Substitutions in a minibinder against a Thermoactinomyces protein

The target comes from the Activator of Hsp90 ATPase homologue 1/2-like C-terminal domain-containing protein of Thermoactinomyces: MKPLKQKNKDTICIEHVSVFYVQAPPEFCFSKLTNERIRRRAHQDVLEVEMEPEVGGVFRITYEKPAGTETIQMKIAEYAPPSLLKTTVSTEEENLTHTYRLKRVEAGTRLTVITQRTRKWNWLNGILYTLFKRRMDQKMNHYWSRLAVEIEKEFQERHLFS

The starting design is a 76-residue minibinder: MDEEDALKDLVRVVFDRSGVGVPLEDKEVIIRMILKALEDFDKSPYDFYGDLDRLDALTKSIQEFLKESRKRRRRR

A model of the two together, with the target as the first chain:
Amino acid sequence: MKPLKQKNKDTICIEHVSVFYVQAPPEFCFSKLTNERIRRRAHQDVLEVEMEPEVGGVFRITYEKPAGTETIQMKIAEYAPPSLLKTTVSTEEENLTHTYRLKRVEAGTRLTVITQRTRKWNWLNGILYTLFKRRMDQKMNHYWSRLAVEIEKEFQERHLFS
Amino acid sequence: MDEEDALKDLVRVVFDRSGVGVPLEDKEVIIRMILKALEDFDKSPYDFYGDLDRLDALTKSIQEFLKESRKRRRRR
């Protein structure tokens, strides 16, 4: 369910859901969600990925941005391999949560990526978000689809050579 | 319907209902700022995070424009 707006004038939760079917078992897919090589292949701006695989652990990604490198440090809120990973990060301006749900299906894994952003909101943000929403959703789907594709490629390569 | 015309109508309706009292000429500047941002957004290879930074920057630019426009009107 996508909460469009709360009646609180100061905050809103923006949610995007991407769903992918990956021809690889959930255990494989889960192990690759935080793999540095896979993330770098999927997302060109990723330089480093580090994770302490436990609730309360740190999940850290370093990005190459036009203005220089940027490191985002997230907290693991839920960790239940092979089916669930949830990470969160908070700043003064927003709270960002990524939830990765993996369900075993006949042909492999149904990977659901839920992105939730809670931030301060005003009427101008509402107008601009509405105008940009479709484009943002398309880019978000592409962003996560590249991860799904790279996980599947890695599974195929390992079964071809090993 | 042309996407630019739809945007013009949306901006006019929204700013008219806001109670801010934005002049037509200022609405047209804001429309051009938004159209430019949409064009840049479509051409950009950035991921989701960079796109949000652009939306925030656009928001700030519009707010600054409106603030400066009000100052000019009050001085006259």
């Amino acid at each position: 369910m996508k909460p469009l707006k709360q009646k609180n004038k100061d905050t809103i939760c923006i949610e995007h859901v991407s769903v992918f079917y990956v021809q690889a078992p959930p255990e494989f897919c889960f192990s690759k969600l935080t793999n540095e090589r896979i993330r770098r292949r999927a997302h060109q701006d990723v330089l480093e990925v580090e994770m302490e695989p436990e609730v309360g652990g740190v999940f850290r990604i370093t990005y190459e941005k036009p203005a220089g490198t940027e490191t985002i440090q997230m907290k693991i809120a839920e960790y239940a391999p092979p089916s669930l990973l949830k990470t969160t990060v908070s700043t003064e301006e927003e709270n960002l949560t990524h939830t990765y749900r993996l369900k075993r299906v006949e042909a492999g894994t149904r990977l659901t990526v839920i992105t939730q952003r809670t931030r301060k909101w005003n009427w101008l943000n509402g107008i601009l978000y509405t105008l940009f929403k479709r484009r943002m959703d398309q880019k978000m789907n592409h962003y996560w689809s590249r991860l799904a594709v790279e996980i599947e490629k890695e599974f195929q390569e390992r079964h071809l050579f090993s | 319907m042309d996407e630019e015309d739809a945007l013009k109508d949306l901006v006019r309706v929204v700013f008219d209902r806001s109670g801010v009292g934005v002049p037509l000429e200022d609405k047209e500047v804001i429309i051009r700022m938004i159209l430019k941002a949409l064009e840049d957004f479509d051409k950009s290879p950035y991921d989701f995070y960079g796109d949000l930074d652009r939306l925030d920057a656009l928001t700030k630019s519009i707010q600054e424009f409106l603030k400066e426009s009000r100052k000019r009107r009050r001085r006259r």

Every structure and binding outcome here comes from computation, not experiment.

The site has a hydrophobic helical face, including target W123, L124, L128, L131, F132 and M136, bordered by the positive R117, R119, R135 and K139. Three binder helices cover it. Substitutions are always in the binder, and any residue numbered above 76 is the target's. Each variant is made from and compared with the parent, the best design so far, and only improvements are carried forward.

What does A37R+G50S do to complex formation with the target?

Result: It is predicted to leave complex formation unaffected. On binder helix 2, arginine rests against target F132, which alanine only grazes, but this brings no evident advantage. Position 50 makes no lasting contact either way.

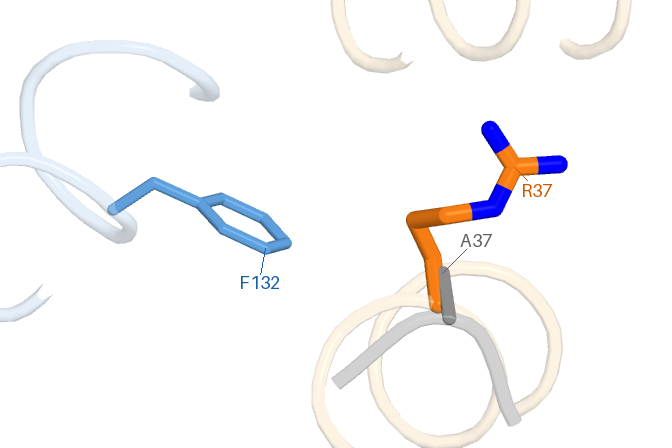
A37R beside target F132, with the old side chain gray, the new one orange and target residues blue. Dashes in these pictures mark polar contacts in a single prediction; the description keeps to bonds found in a majority of the models.

Is the F15D+D47E variant going to bind the target worse?

Result: No, about equally, by prediction. Binder position 15 lets go of target W123, while loop residue 47 leaves Y143 and eases away from the like-charged target D45. The pose shifts, and new helix 1 contacts may offset the losses.

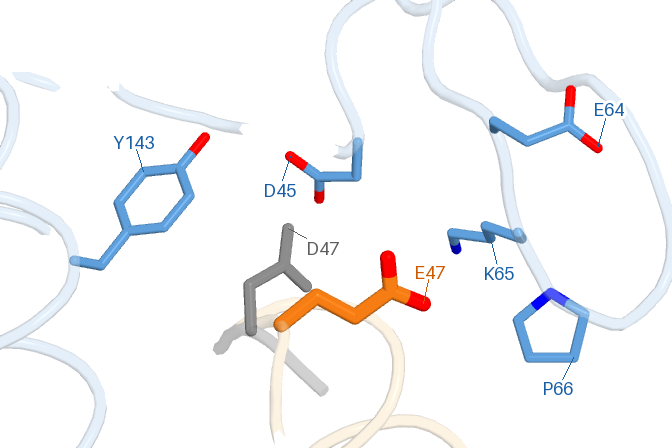
D47E with target D45, K65 and Y143.

After D47Y+I62G, how well does this binder bind?

Result: About as well as before, the model suggests. Tyrosine keeps the contact with target Y143 and removes a charge close to target D45. Glycine on helix 3 gives up most of the packing against L124, so a gain and a loss may cancel.

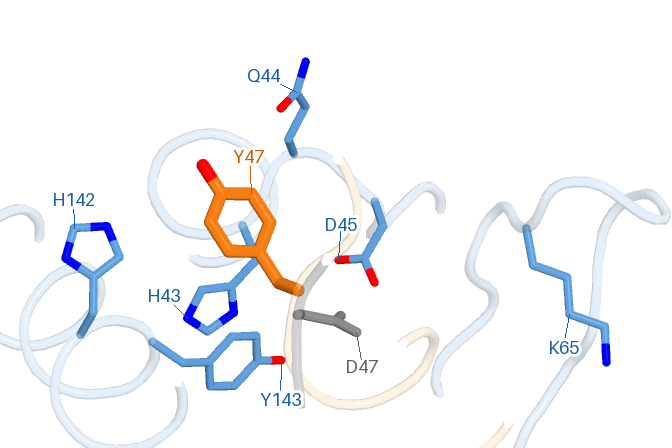
D47Y with target D45, H142 and Y143.

How does S18L+A37V affect complex formation?

Result: Essentially no change is predicted. Binder L18 only brushes target W123, while V37 reaches F132. As with arginine, added contact from position 37 seems to count for little.

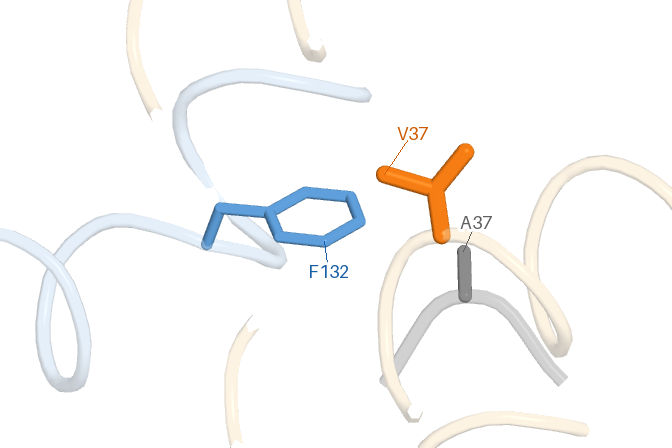
A37V beside target F132.

Will the L7F+I34Y variant bind the target worse?

Result: Yes, it is predicted to bind worse. Binder position 7 still meets target L131, and position 34 adds F132 to its contacts with L128 and L131. These contacts do not explain the decline, though either ring may be too bulky.

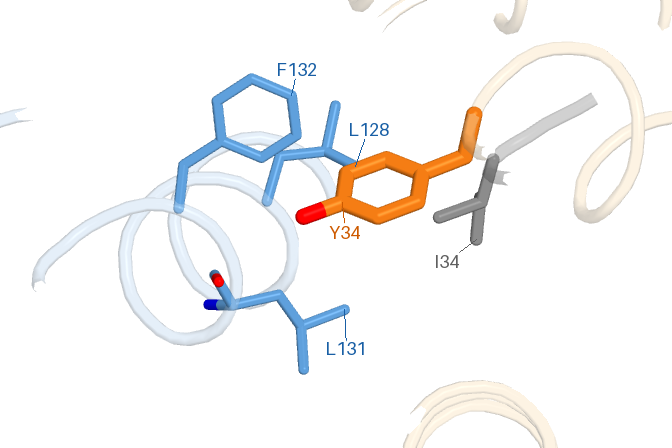
I34Y with target L128, L131 and F132.

With D51S+T59S in helix 3, how well does the binder bind?

Result: It is expected to bind about as well as before. Binder S51 loses the salt bridge to target K139, which therefore looks dispensable. S59 sheds threonine's packing against L124 and N125 but keeps the hydrogen bond to N125.

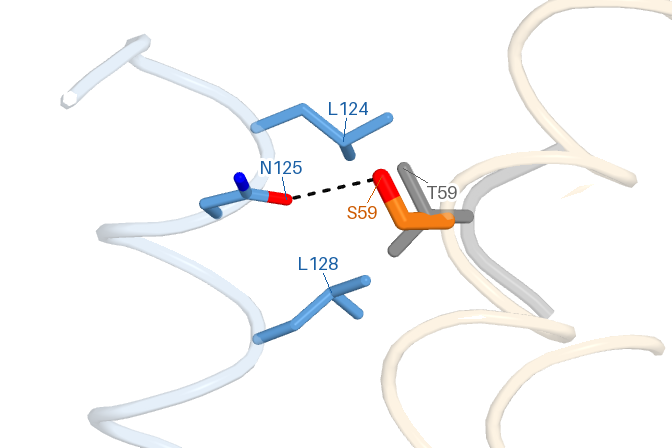
T59S with target L124, N125 and L128.

What would you predict for complex formation after S44Y+I62H?

Result: It is predicted to be strongly disfavoured. In the parent, binder S44 grazes target K139 and I62 sits against L124. The variant cannot be placed reliably on the target, so there are no new contacts to show which substitution is responsible.

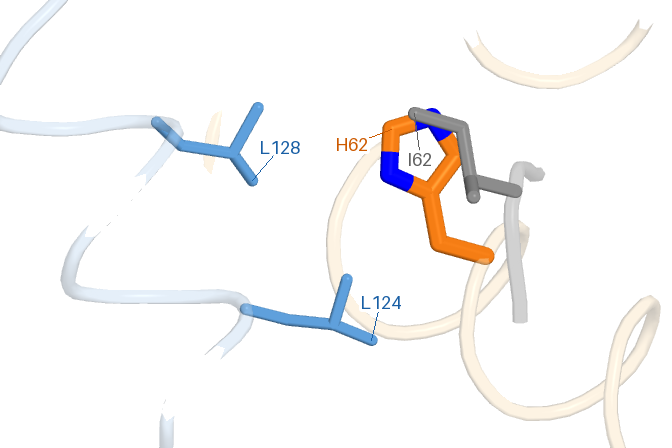
I62H with target L124 and L128.

Is D42E+I62Y going to weaken binding?

Result: Yes, predicted binding is far worse, again with no dependable bound structure. The parent's D42 forms a salt bridge with target R135, which glutamate could in principle preserve. Suspicion falls on binder position 62, where glycine is tolerated but a ring may not fit, although neither ring is tested alone.

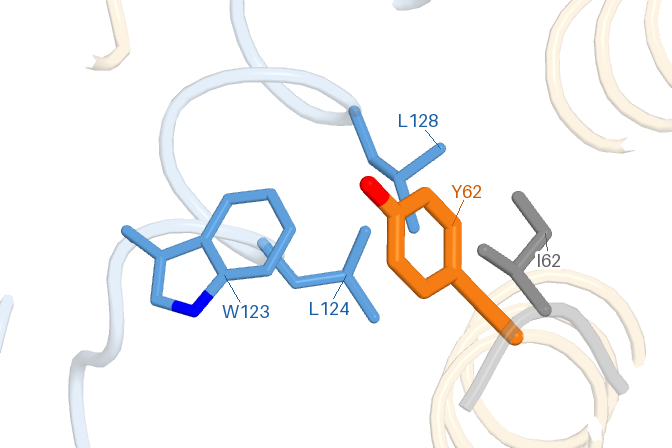
I62Y with target W123, L124 and L128.

After L52V+D56R, how well does the binder hold on?

Result: About as well as before, by computation. The shorter binder V52 keeps target R117 but loses M136. Reversing the charge at position 56 trades a salt bridge with R119 for one with E93, which may explain why it is tolerated.

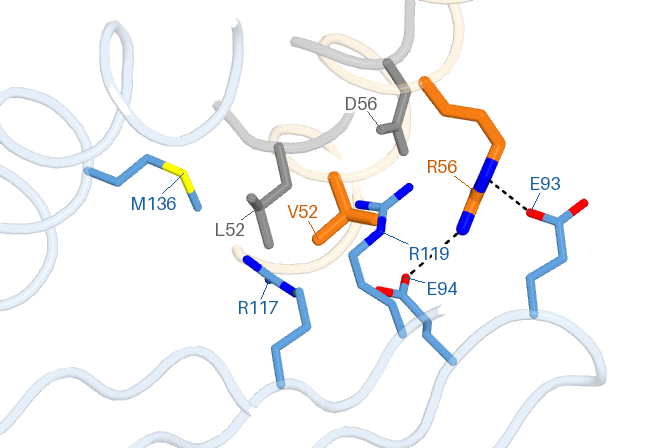
L52V+D56R with target E93, R117, R119 and M136.

What effect does F15I+L38K have on complex formation?

Result: It is predicted to make little difference. Binder I15 only skims target W123, where phenylalanine makes fuller contact. K38 loses leucine's contact with R135 but stays against F132, presumably through the hydrocarbon part of its side chain.

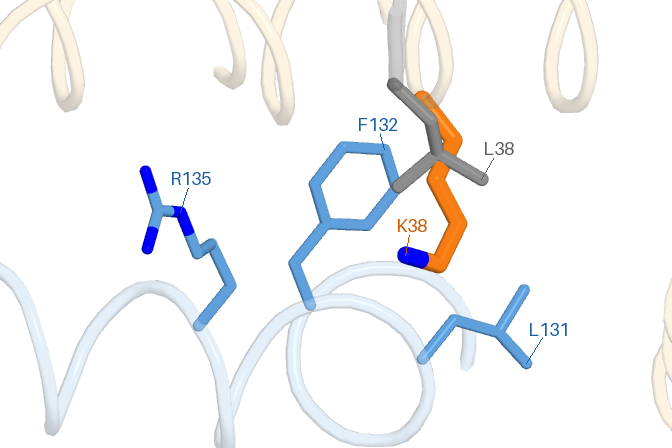
L38K with target L131, F132 and R135.

Does the L38R+F41Q variant bind worse?

Result: No, about equally in the model. Binder R38 behaves like lysine, keeping only target F132. The parent's F41 spans F132, R135, M136 and K139. Glutamine covers less, but retains the backbone hydrogen bond to K139 and adds a hydrogen bond to the backbone of F132, perhaps in compensation.

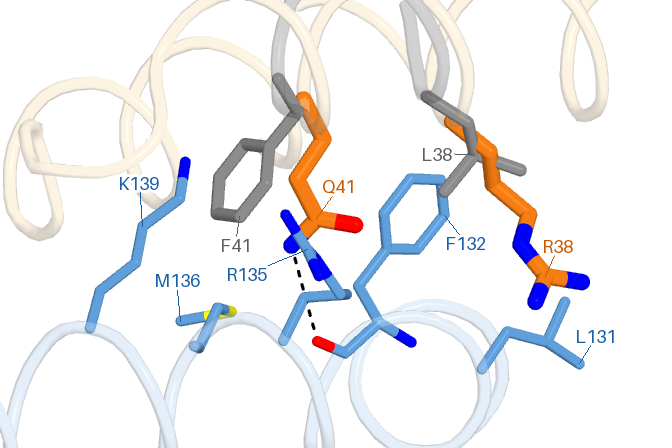
L38R+F41Q with target F132, R135, M136 and K139.

How well does the binder bind after F15Y+F41R?

Result: It is expected to bind less well. Binder Y15 loses target W123, and R41 exchanges phenylalanine's broad packing for a backbone hydrogen bond to R135 as the pose shifts. Since losing the W123 contact is tolerated with F15D, the likelier cause is a positive charge placed near R135 and K139.

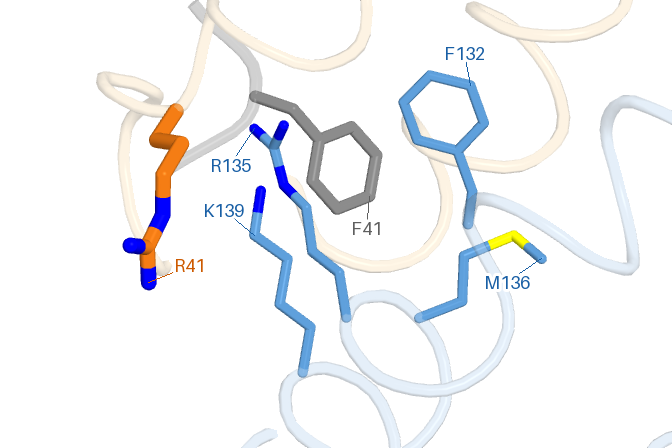
F41R with target F132, R135, M136 and K139.

What happens to complex formation with A37G+L38F?

Result: It is predicted to be favoured, and this variant becomes the parent. Binder F38 reaches target L131 as well as F132 and R135, while G37, like alanine, hardly meets F132. Elsewhere, binder S44 gains a hydrogen bond to K139 and Y49 loses one to H98. The ring's wider reach may help, but so may the glycine.

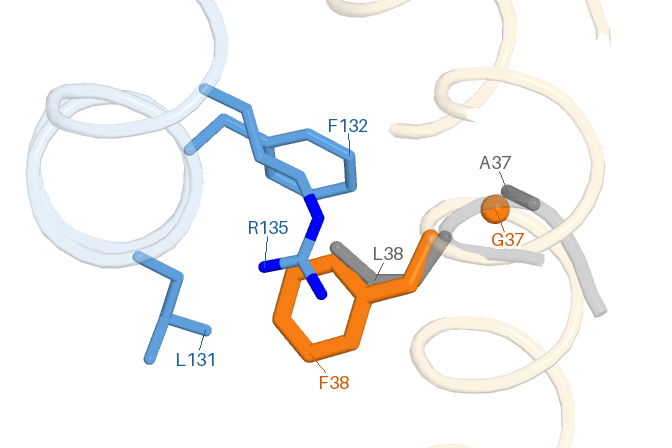
A37G+L38F with target L131, F132 and R135.

Is the Y49W+Q63M variant going to bind worse than this parent?

Result: No, it is predicted to bind about equally. Binder W49 keeps tyrosine's packing against target Y63, I72, L96 and H98 and adds a hydrogen bond to target Y63. Binder M63 settles against L124. Extra contacts evidently need not make a better design.

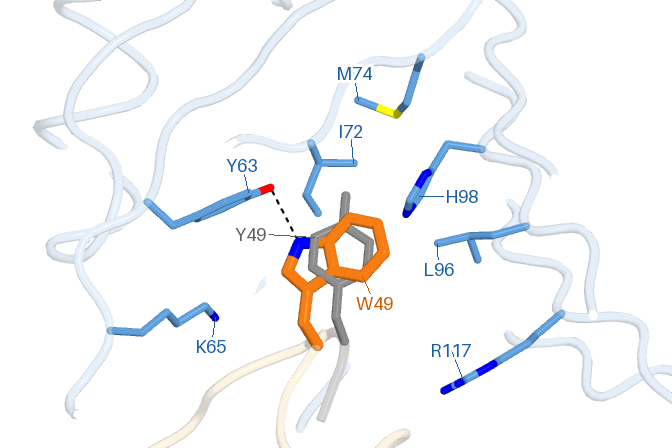
Y49W with target Y63, I72, L96 and H98.

After F15Q+F38L, how well does this binder bind?

Result: Less well than before, according to the prediction. Binder Q15 leaves target W123, and restoring leucine at position 38 drops the contact with L131. Thinning the hydrophobic cover in both places may be the cause, but the two effects cannot be separated.

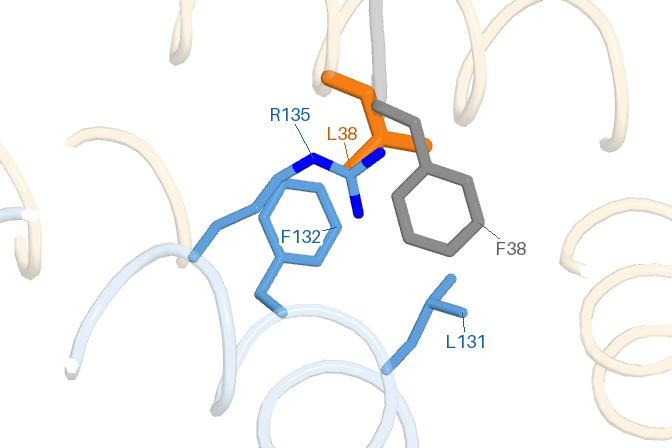
F38L with target L131, F132 and R135.

How does complex formation respond to E3W+F15S?

Result: It is predicted to be unaffected. Binder W3 forfeits the salt bridge to target R135, and S15 loses W123. Binder R17 moves against W123 and may partly stand in, though it also does so in the preceding, poorer variant.

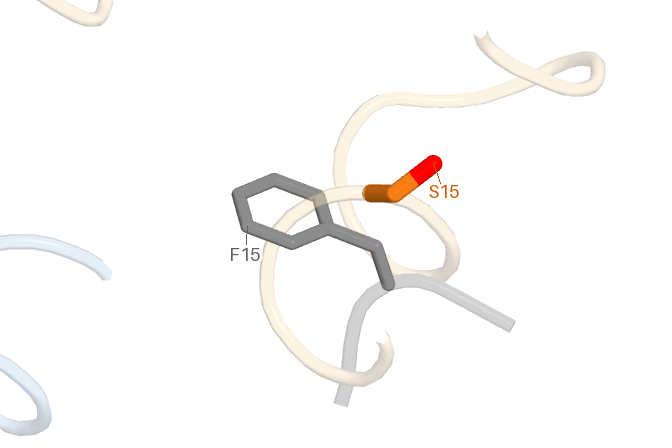
F15S, with the old binder laid onto the new pose and no target residue near enough to draw.

Will D51Q+L52F make the binder bind worse?

Result: No, it is predicted to bind better, and both substitutions pass into the parent. Binder Q51 stays against target K139 without the salt bridge. F52 keeps R117 and M136 and extends to L96 and M140. The larger ring plausibly fills hydrophobic space that leucine leaves open, although it is not tested without Q51.

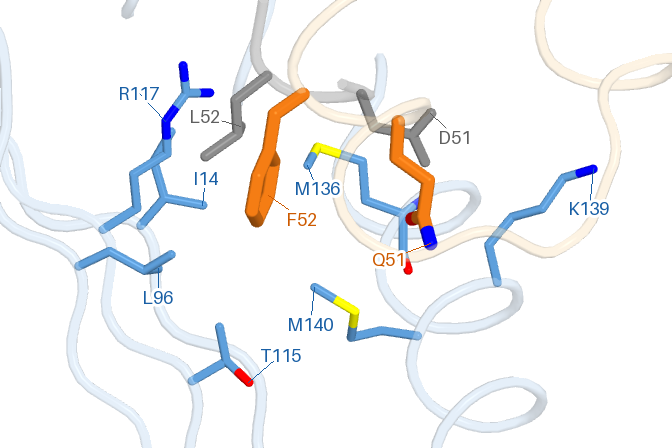
D51Q+L52F with target L96, R117, M136, K139 and M140.

With F41Y+Q51M, how well does the binder bind?

Result: Modelled binding is weaker than before. Binder Y41 keeps all of phenylalanine's partners, and M51 adds target M140 to K139, so the contacts offer no explanation. One possibility is that tyrosine's hydroxyl is poorly accommodated.

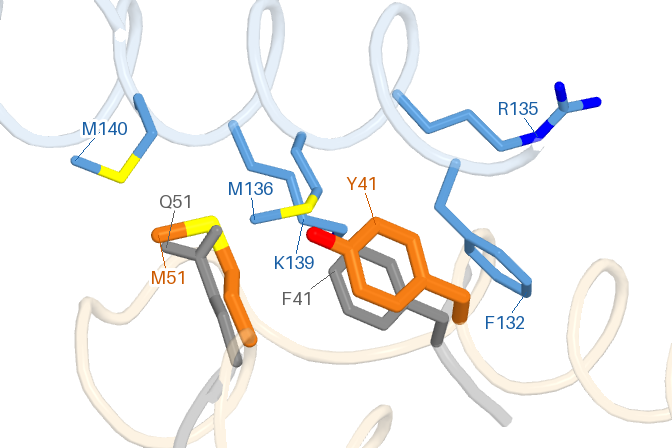
F41Y+Q51M with target F132, R135, M136, K139 and M140.

What does L10T+F38L do to complex formation?

Result: It is predicted to be favoured, making this the new parent. Binder position 10 only grazes target L131 before and after, and L38 loses L131 while keeping F132 and R135. These contacts do not account for the gain. F38L appears in both a poorer and a better variant, so its partner substitution or the changed parent seems to matter.

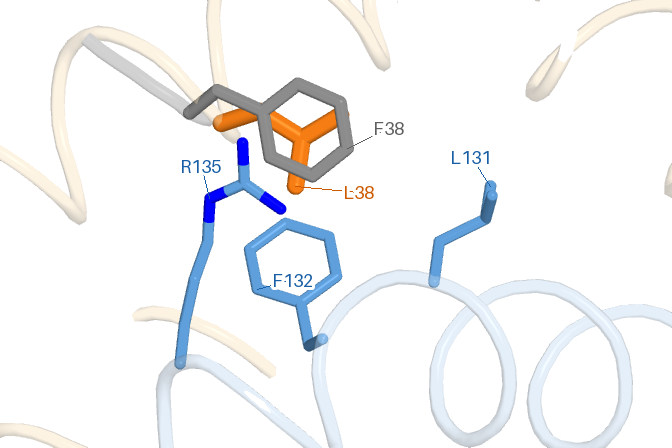
F38L with target L131, F132 and R135.

The best design carries L10T+A37G+D51Q+L52F, with position 38 back at leucine, and is predicted to bind far better than the start, through a confidently modelled interface: MDEEDALKDTVRVVFDRSGVGVPLEDKEVIIRMILKGLEDFDKSPYDFYGQFDRLDALTKSIQEFLKESRKRRRRR

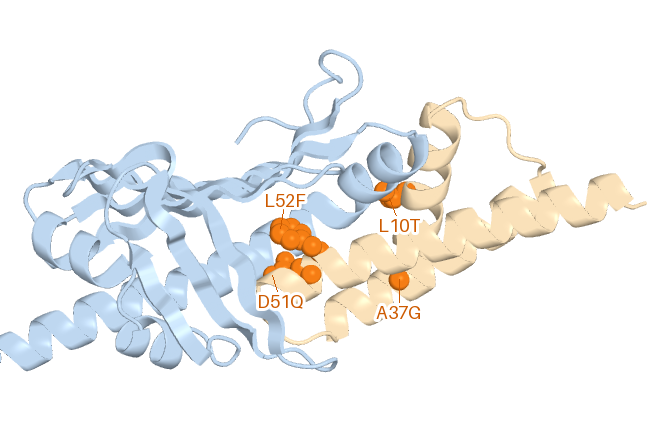
The final complex, with the target pale blue, the binder pale orange and side chains that differ from the start as orange spheres.

What, then, does this target want? The predictions favour hydrophobic cover of its helical face, with acidic and polar residues at the edges. On binder helix 2, I34 meets target L128, while L38 and F41 lie over F132 and R135. On helix 3, aromatic F48, Y49 and F52 cover the region around L96, M136 and M140, and aliphatic L55, L58 and I62 cover F132, L128 and L124. Binder D42, D53 and D56 pair with positive target residues, and S44 and Q51 meet K139.

The predictions also favour T10 and G37, though each arrives with another substitution and neither has a clear contact role. Binder positions 15, 38 and 47 tolerate varied chemistry in at least some variants. As far as paired substitutions can show, the things to avoid are a ring at position 62 above all, arginine or tyrosine at position 41, and aromatic residues at positions 7 and 34 together.